User: The target is a bacterial permuted papain-like amidase of the YaeF/YiiX, C92 family.

Target sequence: MEYAIVTVSQKTFFSRLIQLFTWSKWNHVAFYINKYNYRGVIAEVNFNGVQFFSLKEYCKDKDVRIHKNTPNIKDLRQTLHFIFKNKNKKYDFFRTLFFFYKKKNIDDKSKWNCIEFIEEIFRDQGVELFNGEKLTPGQINKRLSSDEDLIFLRK

The starting design, a 93-residue minibinder: QKYKKFTREELEAIKAEVAELIEENKDSDELQKLTFRFRNDEGGTAELRVFFKGDELRAELADDNGEPIPFRFDTDEVDAPLELAYDMFQARA

Modelled complex:
């Protein structure tokens, strides 16, 4: 896989709240890149904004599932450019909890959460993920699950 | 410090310099920091900051527009953050 949607289980306080509200171990999502000269890279958004990790470093304290059923995109360099252009968007932890719990649509383009990050990457490529449905990380994991997925467990 | 164009040639030179310094300092417990400064044709600037100590390597790509992007890697993976920074900066327009 040259790129993929990733579902994540991590043990931060905020991620535990998501796990509680959604009844799933999967409490975060990210984007995997395995192309060019940077093999096994994770791009994610959290409280600290946009960050990049090697897959090796990322999996030290997280469970990770890399989904084979990721929709196609046309140009992965365009995705990197999109991420850089939008790096200043703030993370909205309150909207994240409110979004999953109340299922309210909020169109504040100056902010995003981990799922909106993935949705916008694909929207920038002309792909509307999940037909506009608002899914939790656990629902995304179930929707995309395949026997060909790559699974990395911490430790 | 002088700002350079971020060409493929410059990227390869930076990779070699960083790799050499990591090897030279592999037994050091001091945090090492390198800063590389770039300018595009439109006058925009960026800094690539590389930090390493032991097996841990981190980088930041900072520009004149907001927060830097952090990269968390390992000293075995020097090429990855530098190639990422190159691709991201080339698209900055």
């Amino acid at each position: 896989m040259e790129y993929a949607i990733v579902t994540v289980s991590q043990k931060t306080f905020f991620s535990r709240l998501i796990q509680l509200f959604t009844w799933s171990k999967w409490n975060h999502v990210a984007f995997y890149i395995n192309k060019y000269n940077y093999r096994g890279v994770i791009a994610e958004v959290n409280f600290n904004g946009v960050q990049f990790f090697s897959l090796k470093e990322y999996c030290k304290d997280k469970d990770v599932r890399i989904h084979k059923n990721t929709p196609n995109i046309k140009d992965l360099r365009q995705t990197l450019h999109f991420i850089f252009k939008n790096k200043n968007k703030k993370y909205d932890f309150f909207r994240t909890l409110f979004f999953f719990y109340k299922k309210k649509n909020i169109d504040d383009k100056s902010k995003w959460n981990c799922i909106e990050f993935i949705e916008e990457i694909f929207r920038d490529q002309g792909v509307e993920l999940f037909n506009g449905e608002k899914l939790t990380p656990g629902q995304i994991n179930k929707r995309l699950s395949s026997d060909e997925d790559l699974i990395f467990l911490r430790k | 410090q002088k700002y350079k164009k971020f060409t493929r040639e410059e990227l390869e030179a930076i990779k070699a310099e960083v790799a050499e310094l990591i090897e030279e300092n592999k037994d050091s417990d001091e945090l090492q920091k390198l800063t590389f400064r770039f300018r595009n044709d439109e006058g925009g600037t960026a800094e690539l900051r590389v930090f390493f100590k032991g097996d841990e390597l981190r980088a930041e790509l900072a520009d004149d527009n907001g927060e830097p992007i952090p990269f968390r890697f390992d000293t075995d993976e020097v090429d990855a953050p530098l190639e990422l920074a190159y691709d991201m900066f080339q698209a900055r327009a």

Where does it sit?

Model: Binder strand 4 pairs with the target strand running from V50 to S54. Binder helix 2 lies against target Y38 and a target helix bearing R77, L80, H81 and F84. Target F52, L80 and F84 form a hydrophobic center, with charged residues around the rim. Every structure here, like every gain, loss or tie, is computed rather than measured.

User: What does the binder mutant D63Y/M88I do?

Model: Binder D63 touches target F84 and forms a salt bridge with target K87, while binder M88 rests on target F52, L80 and F84. Predicted affinity decreases sharply. Tyrosine loses the bridge, isoleucine misses target L80, and binder N65 and E67 lose hydrogen bonds. The missing charge or the shorter, branched side chain could be responsible.

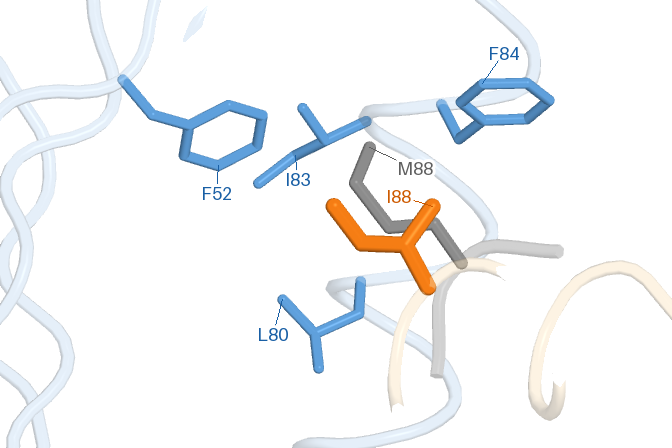
M88I beside target F52, L80, I83 and F84, with the old side chain gray, the new one orange and target residues blue. Here and below, any dashes link polar atoms that lie close in one sampled model; the text goes by what most predictions agree on, which may be fewer bonds.

User: What about R72H/A91S?

Model: Binder R72 pairs its backbone with target F52 and S54 and leans on target F53; binder A91 touches target H81. The mutant is predicted to bind better and becomes the current lead. Histidine keeps the strand contacts and adds a hydrogen bond to target Q51, while serine only grazes target H81. The new bond is a plausible cause, though neither mutation is tested alone.

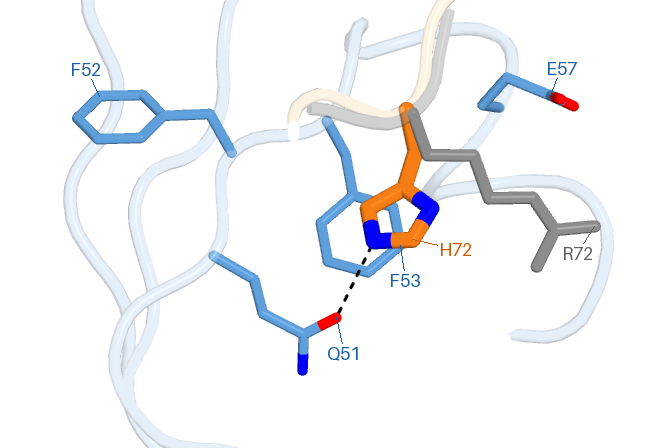
R72H with target Q51, F52, F53 and E57.

User: And D63Y/E83A/D87I/M88Q on that lead?

Model: Binder D63 bridges to target K87. In helix 2, E83 touches target N37 and Y38, D87 bonds to target Y38 and R77, and M88 covers the hydrophobic center. This mutant is inferior by the score. The binder shifts, and tyrosine loses the bridge. Alanine skims target K35, isoleucine meets target K35, Y36, L76 and L80, and glutamine hydrogen-bonds to target R77 and H81. These contacts apparently cannot replace the original bridges and central packing.

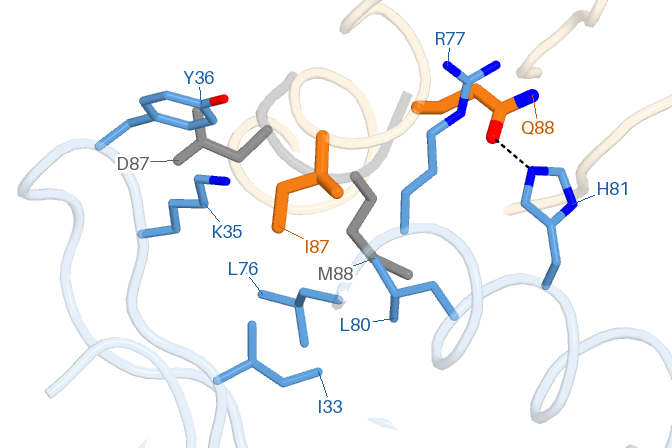
D87I/M88Q near target K35, Y36, L76, R77, L80 and H81, with the old binder laid onto the new pose.

User: How does E56K/E67F/I69L/M88L fare?

Model: Binder E56, on strand 3, has no lasting contact, and loop residue E67 makes backbone hydrogen bonds to target K87 and N88. Binder I69 lies against target V50, F52, F84 and K87, and binder M88 covers the center. Predicted affinity increases, making this the current lead, with R72H/A91S retained. The new lysine bridges to target E57, despite sitting near target K60. Phenylalanine keeps the backbone bonds and adds packing against target K90, both leucines keep their predecessors' partners, and binder R92 now reaches target F84. Charge pairing and extra packing may both contribute.

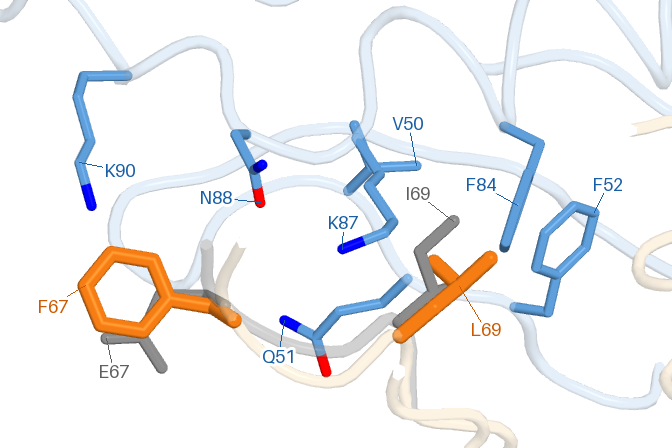
I69L/E67F with target V50, F52, F84, K87, N88 and K90.

User: What happens with L84N/S91L?

Model: In helix 2, L84 nestles against target Y38 and F52, and S91 now touches and hydrogen-bonds to target H81. The mutant is predicted to bind far worse, and its placement is unreliable. Polar asparagine probably suits the aromatic patch poorly, although leucine might also crowd target H81.

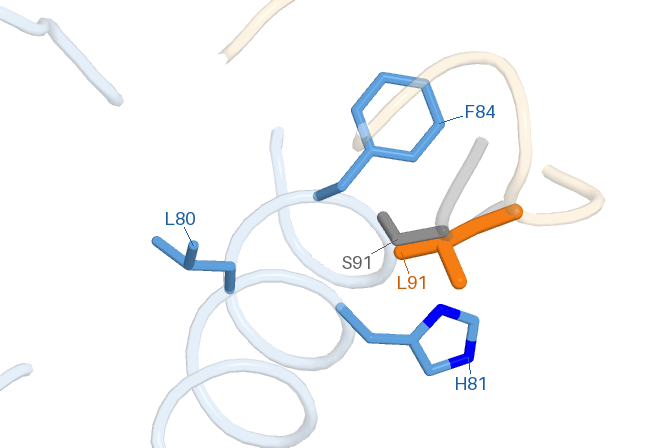
S91L with target L80, H81 and F84.

User: And K56E/L61K/P70N/S91K?

Model: Binder K56 pairs with target E57, L61 touches target F84, P70 contacts target Q51 and F52, and S91 meets target H81. Predicted affinity decreases greatly. Glutamate now faces the like charge of target E57, neither new lysine finds a stable partner, and asparagine keeps only the backbone bond to target F52. Repulsion and lost nonpolar packing are likely causes.

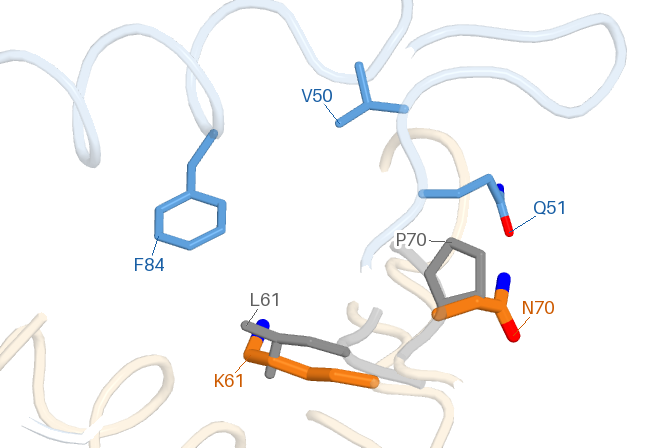
P70N/L61K with target V50, Q51 and F84.

User: What does D74E/R92Y do?

Model: Binder D74, on strand 4, forms salt bridges with target K56 and K60, while R92, in the tail, rests on target F84. The mutant is far inferior by the score. Neither replacement holds a contact, and binder N65 and F67 lose their bonds to target N88. That suggests a wider disturbance, whose origin the contacts leave unclear.

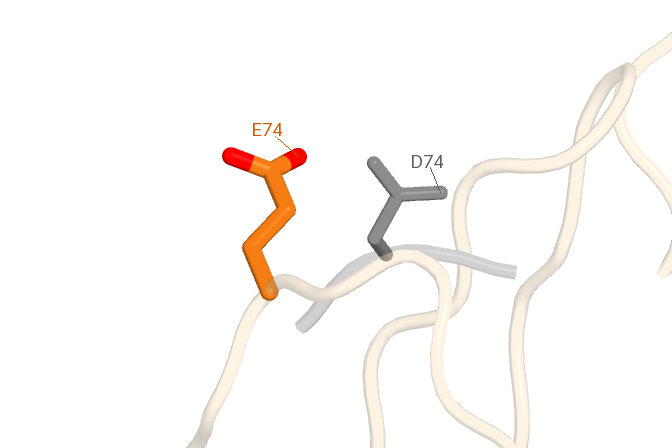
D74E with the old binder laid onto the new pose and no target residue near enough to draw.

User: How about R92G/A93N?

Model: Binder R92 touches target F84, and A93 just brushes target H81. Predicted affinity is essentially unchanged, so the current lead stays. Glycine grazes target H81 and asparagine has no regular partner, suggesting that the tail's contacts are dispensable.

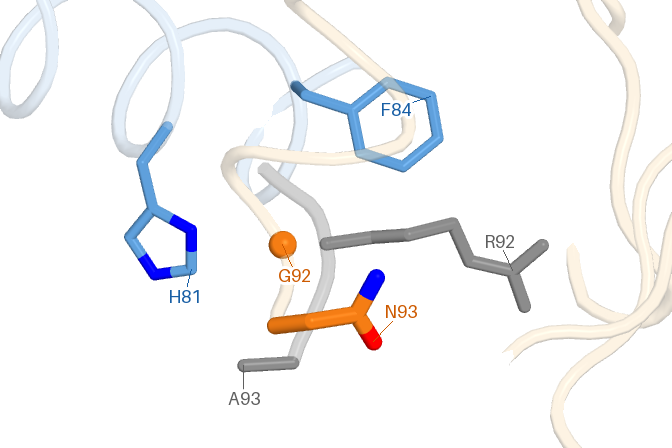
R92G/A93N with target H81 and F84.

User: And N65V/D74E/A80R/L84M?

Model: Binder N65 hydrogen-bonds to target N88, D74 bridges to target K56 and K60, A80 touches target Y38, and L84 meets target Y38 and F52. The mutant is predicted to bind worse. Glutamate keeps both bridges and arginine bonds to the backbone of target R39, but valine loses the loop's bond. Methionine leaves target F52 and lies against target N37, Y38 and V41. Binder L61 also loses target F84, so poorer coverage of the center may explain the decline.

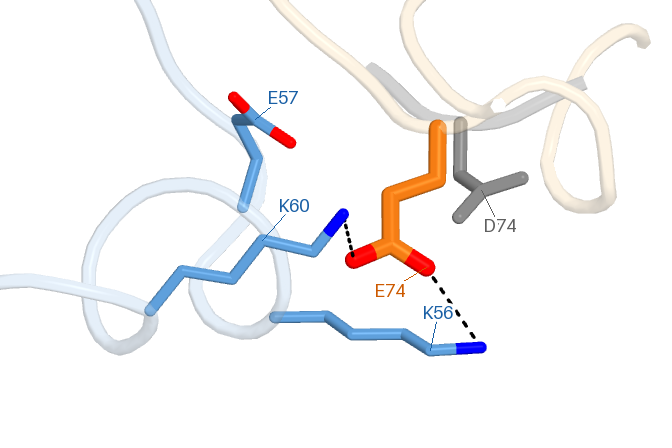
D74E with target K56, E57 and K60.

User: What comes of D55E/P70N/E83Y/L88H?

Model: Binder D55 hardly reaches target K60, P70 contacts target Q51 and F52, E83 touches target N37 and Y38, and L88 covers the center. There is a large decrease in predicted affinity. Glutamate and asparagine preserve the old contacts, and tyrosine keeps only target N37. Histidine touches target F84 and K87 but gives up F52 and L80, and binder L69 also loses target F52. A polar ring in the hydrophobic center is a reasonable suspect.

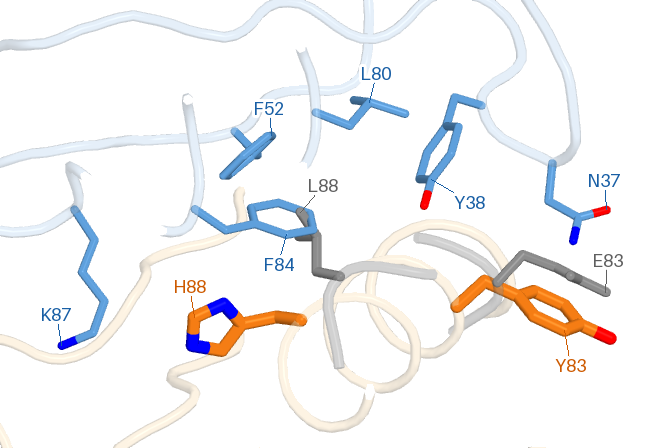
L88H/E83Y with target N37, Y38, F52, L80, F84 and K87.

User: What about D74G/A93N?

Model: Binder D74 bridges to target K56 and K60 but also sits near target E57; binder A93 brushes target H81. The mutant is about level with the current lead by the score and is not kept. Glycine loses both bridges, and asparagine holds no contact. Perhaps those bridges are worth little because water and the nearby negative charge offset them.

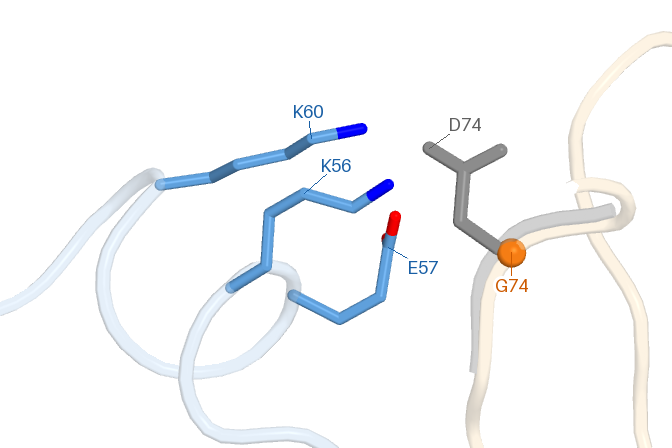
D74G with target K56, E57 and K60.

User: How does L61N/L69T/L84Y/D87N do?

Model: Binder L61, L69 and L84 together cover target Y38, V50, F52, F84 and K87, while binder D87 bonds to target Y38 and R77. The mutant is predicted to bind much worse, with no dependable docking arrangement. It likely sacrifices nonpolar packing as well as a salt bridge, but the individual effects cannot be separated.

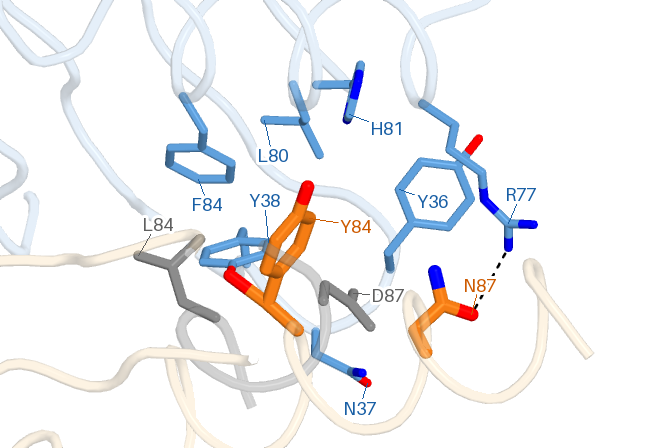
L84Y/D87N with target Y36, N37, Y38, R77, L80, H81 and F84.

User: And R8E/K56R/A80S/L84I?

Model: Binder R8, in helix 1, skims target N37, and binder K56 pairs with target E57. Binder A80 and L84 touch target Y38, the leucine also reaching target F52. Predicted affinity decreases. Arginine keeps the bridge, glutamate has no partner, and serine grazes target N37. Isoleucine meets target N37 and Y38 but misses F52. Binder D87 also loses target Y38 and binder L88 loses target F52, suggesting that helix 2 seats less well.

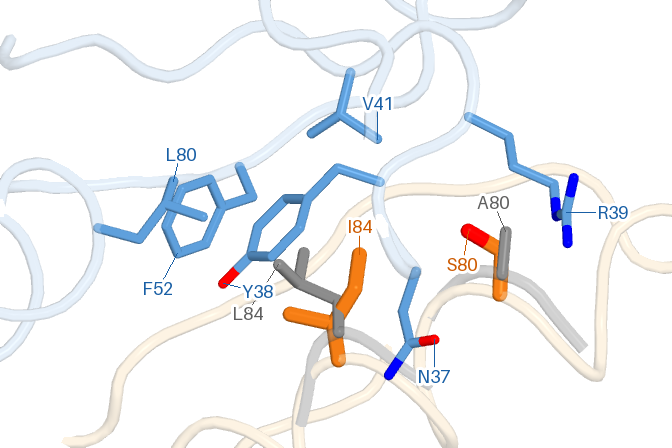
L84I/A80S with target N37, Y38, R39, V41, F52 and L80.

User: What does H72D/A80R/L88I/R92K do?

Model: Binder H72 lies along target Q51 to S54, A80 touches target Y38, L88 covers the center, and R92 meets target F84. By the score the mutant is greatly inferior, and its position is too uncertain to assign contacts. Isoleucine at binder position 88 again accompanies a large loss, hinting at a shape mismatch, though removing the histidine could matter as much.

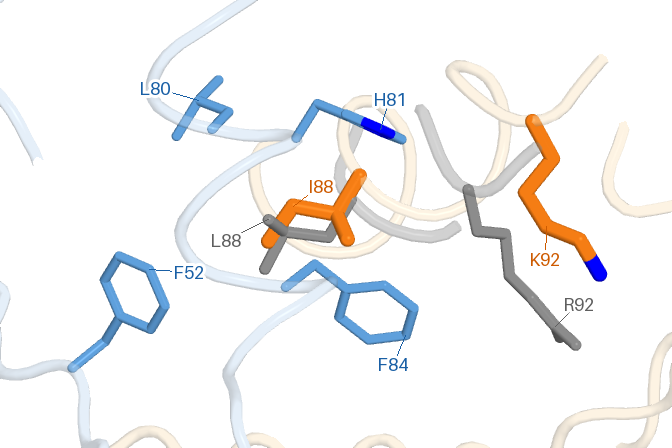
L88I/R92K laid onto the earlier design's pose, with target F52, L80, H81 and F84.

User: How about D74G/Q90N?

Model: Binder D74 bridges to target K56 and K60, whereas Q90, in helix 2, has no persistent partner. The mutant is predicted to bind about as well as the current lead, which stays. Glycine only brushes target E57, asparagine remains unengaged, and binder S91 loses its bond to target H81. The aspartate again appears optional.

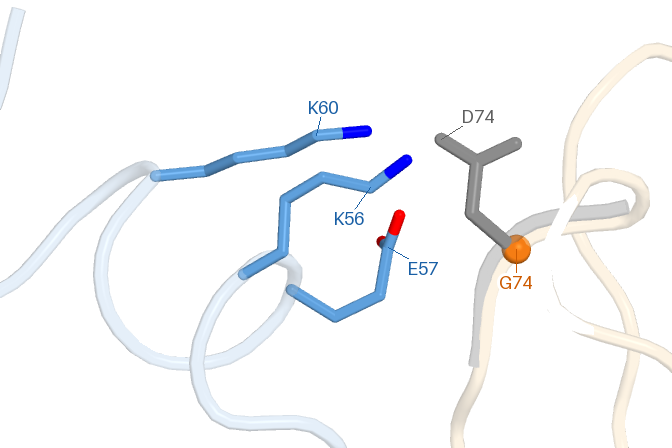
D74G beside target K56, E57 and K60.

User: And L61I/F73M?

Model: Binder L61 touches target F84, and F73, on strand 4, lies against target V41, F53 and S54. Predicted affinity decreases steeply, and no trustworthy pose emerges. Both replacements are hydrophobic, so shape probably matters at one or both positions.

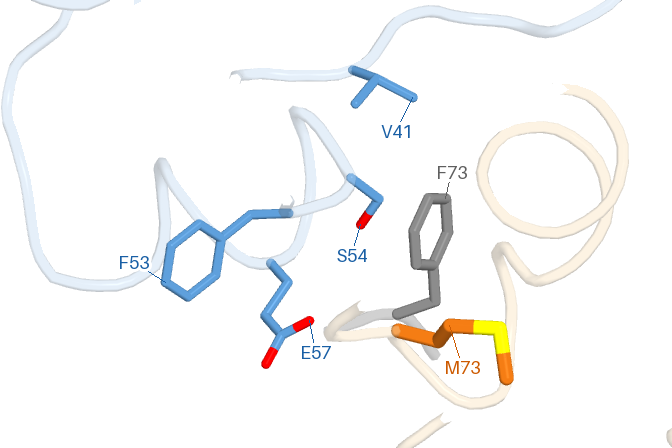
F73M with target V41, F53, S54 and E57.

User: What happens with D87I/R92Q?

Model: Binder D87 hydrogen-bonds to target Y38 and bridges to target R77, while binder R92 rests on target F84. The mutant is predicted to bind far worse. The binder moves, neither new residue holds a contact, and binder F73 loses target F53. Since glycine is tolerated at binder position 92, losing the aspartate is the likelier cause, though it is not isolated.

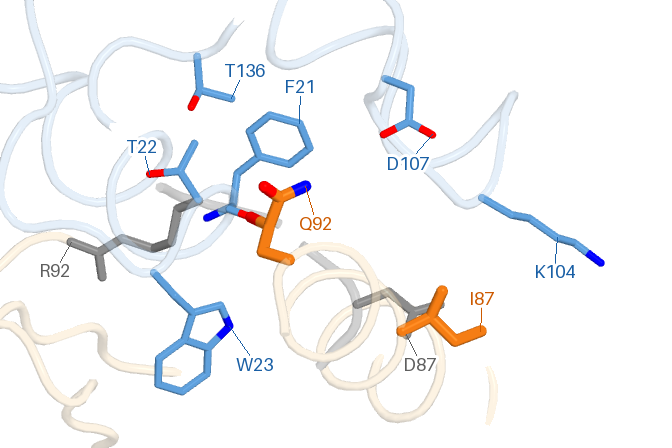
D87I/R92Q near target F21, T22, W23, K104, D107 and T136, with the old binder laid onto the new pose.

User: What about F73L/D74N/E77R/L84R?

Model: Binder F73 touches target V41, F53 and S54, and binder D74 bridges to target K56 and K60. Binder E77 bonds to target S54 and touches target K56, while binder L84 meets target Y38 and F52. The mutant is far inferior by the score and cannot be placed reliably. Plausibly, one arginine brings charge into an aromatic patch and the other repels target K56, while leucine covers less than phenylalanine.

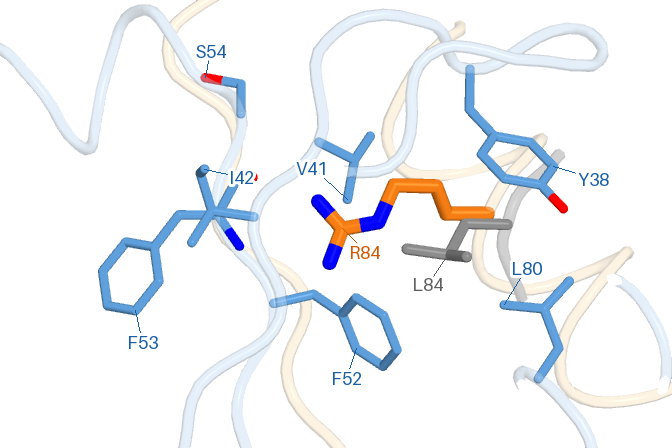
L84R laid onto the earlier design's pose, with target Y38, V41, F52, F53 and L80.

User: Which design is best overall?

Model: The current lead, carrying E56K/E67F/I69L/R72H/M88L/A91S, is predicted to bind far better than the start, and its interface is modelled with confidence.

Its sequence: QKYKKFTREELEAIKAEVAELIEENKDSDELQKLTFRFRNDEGGTAELRVFFKGDKLRAELADDNGFPLPFHFDTDEVDAPLELAYDLFQSRA

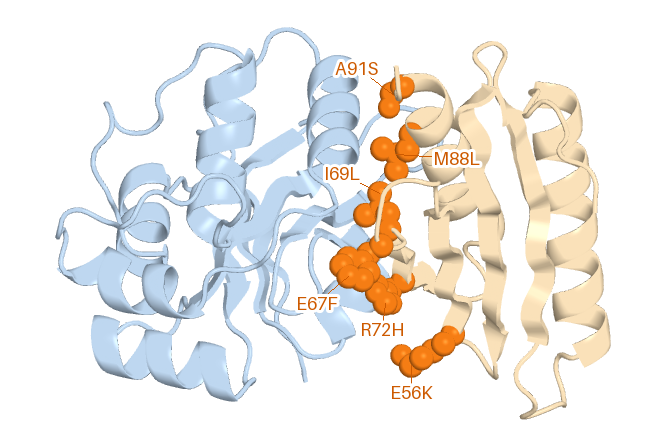
The whole final complex, with the target pale blue, the binder pale orange and side chains that differ from the start as orange spheres.

User: What does this target want from a binder?

Model: The predictions favor a binder strand paired with the backbone of target F52 and S54. Along it, they favor P70 against target Q51, H72 hydrogen-bonding to that same residue, and aromatic F73 against target V41 and F53. They also favor leucines at binder positions 61, 69, 84 and 88, covering the surface around target F52 and F84.

At the rim, the preferred design places acidic D87 by target Y38 and R77, acidic D63 by target K87, basic K56 by target E57, and F67 against target K90. Binder D74 and the tail appear less important: glycine is tolerated at 74 or 92, although mutants with other replacements there fare worse.

Because the mutations come in groups, these preferences are inferences. They argue against polar or charged residues in the hydrophobic center, against removing the acids at binder positions 63 and 87, and against assuming that similar side chains are interchangeable. Isoleucine at binder position 61, 84 or 88 appears only in mutants with lower predicted affinity.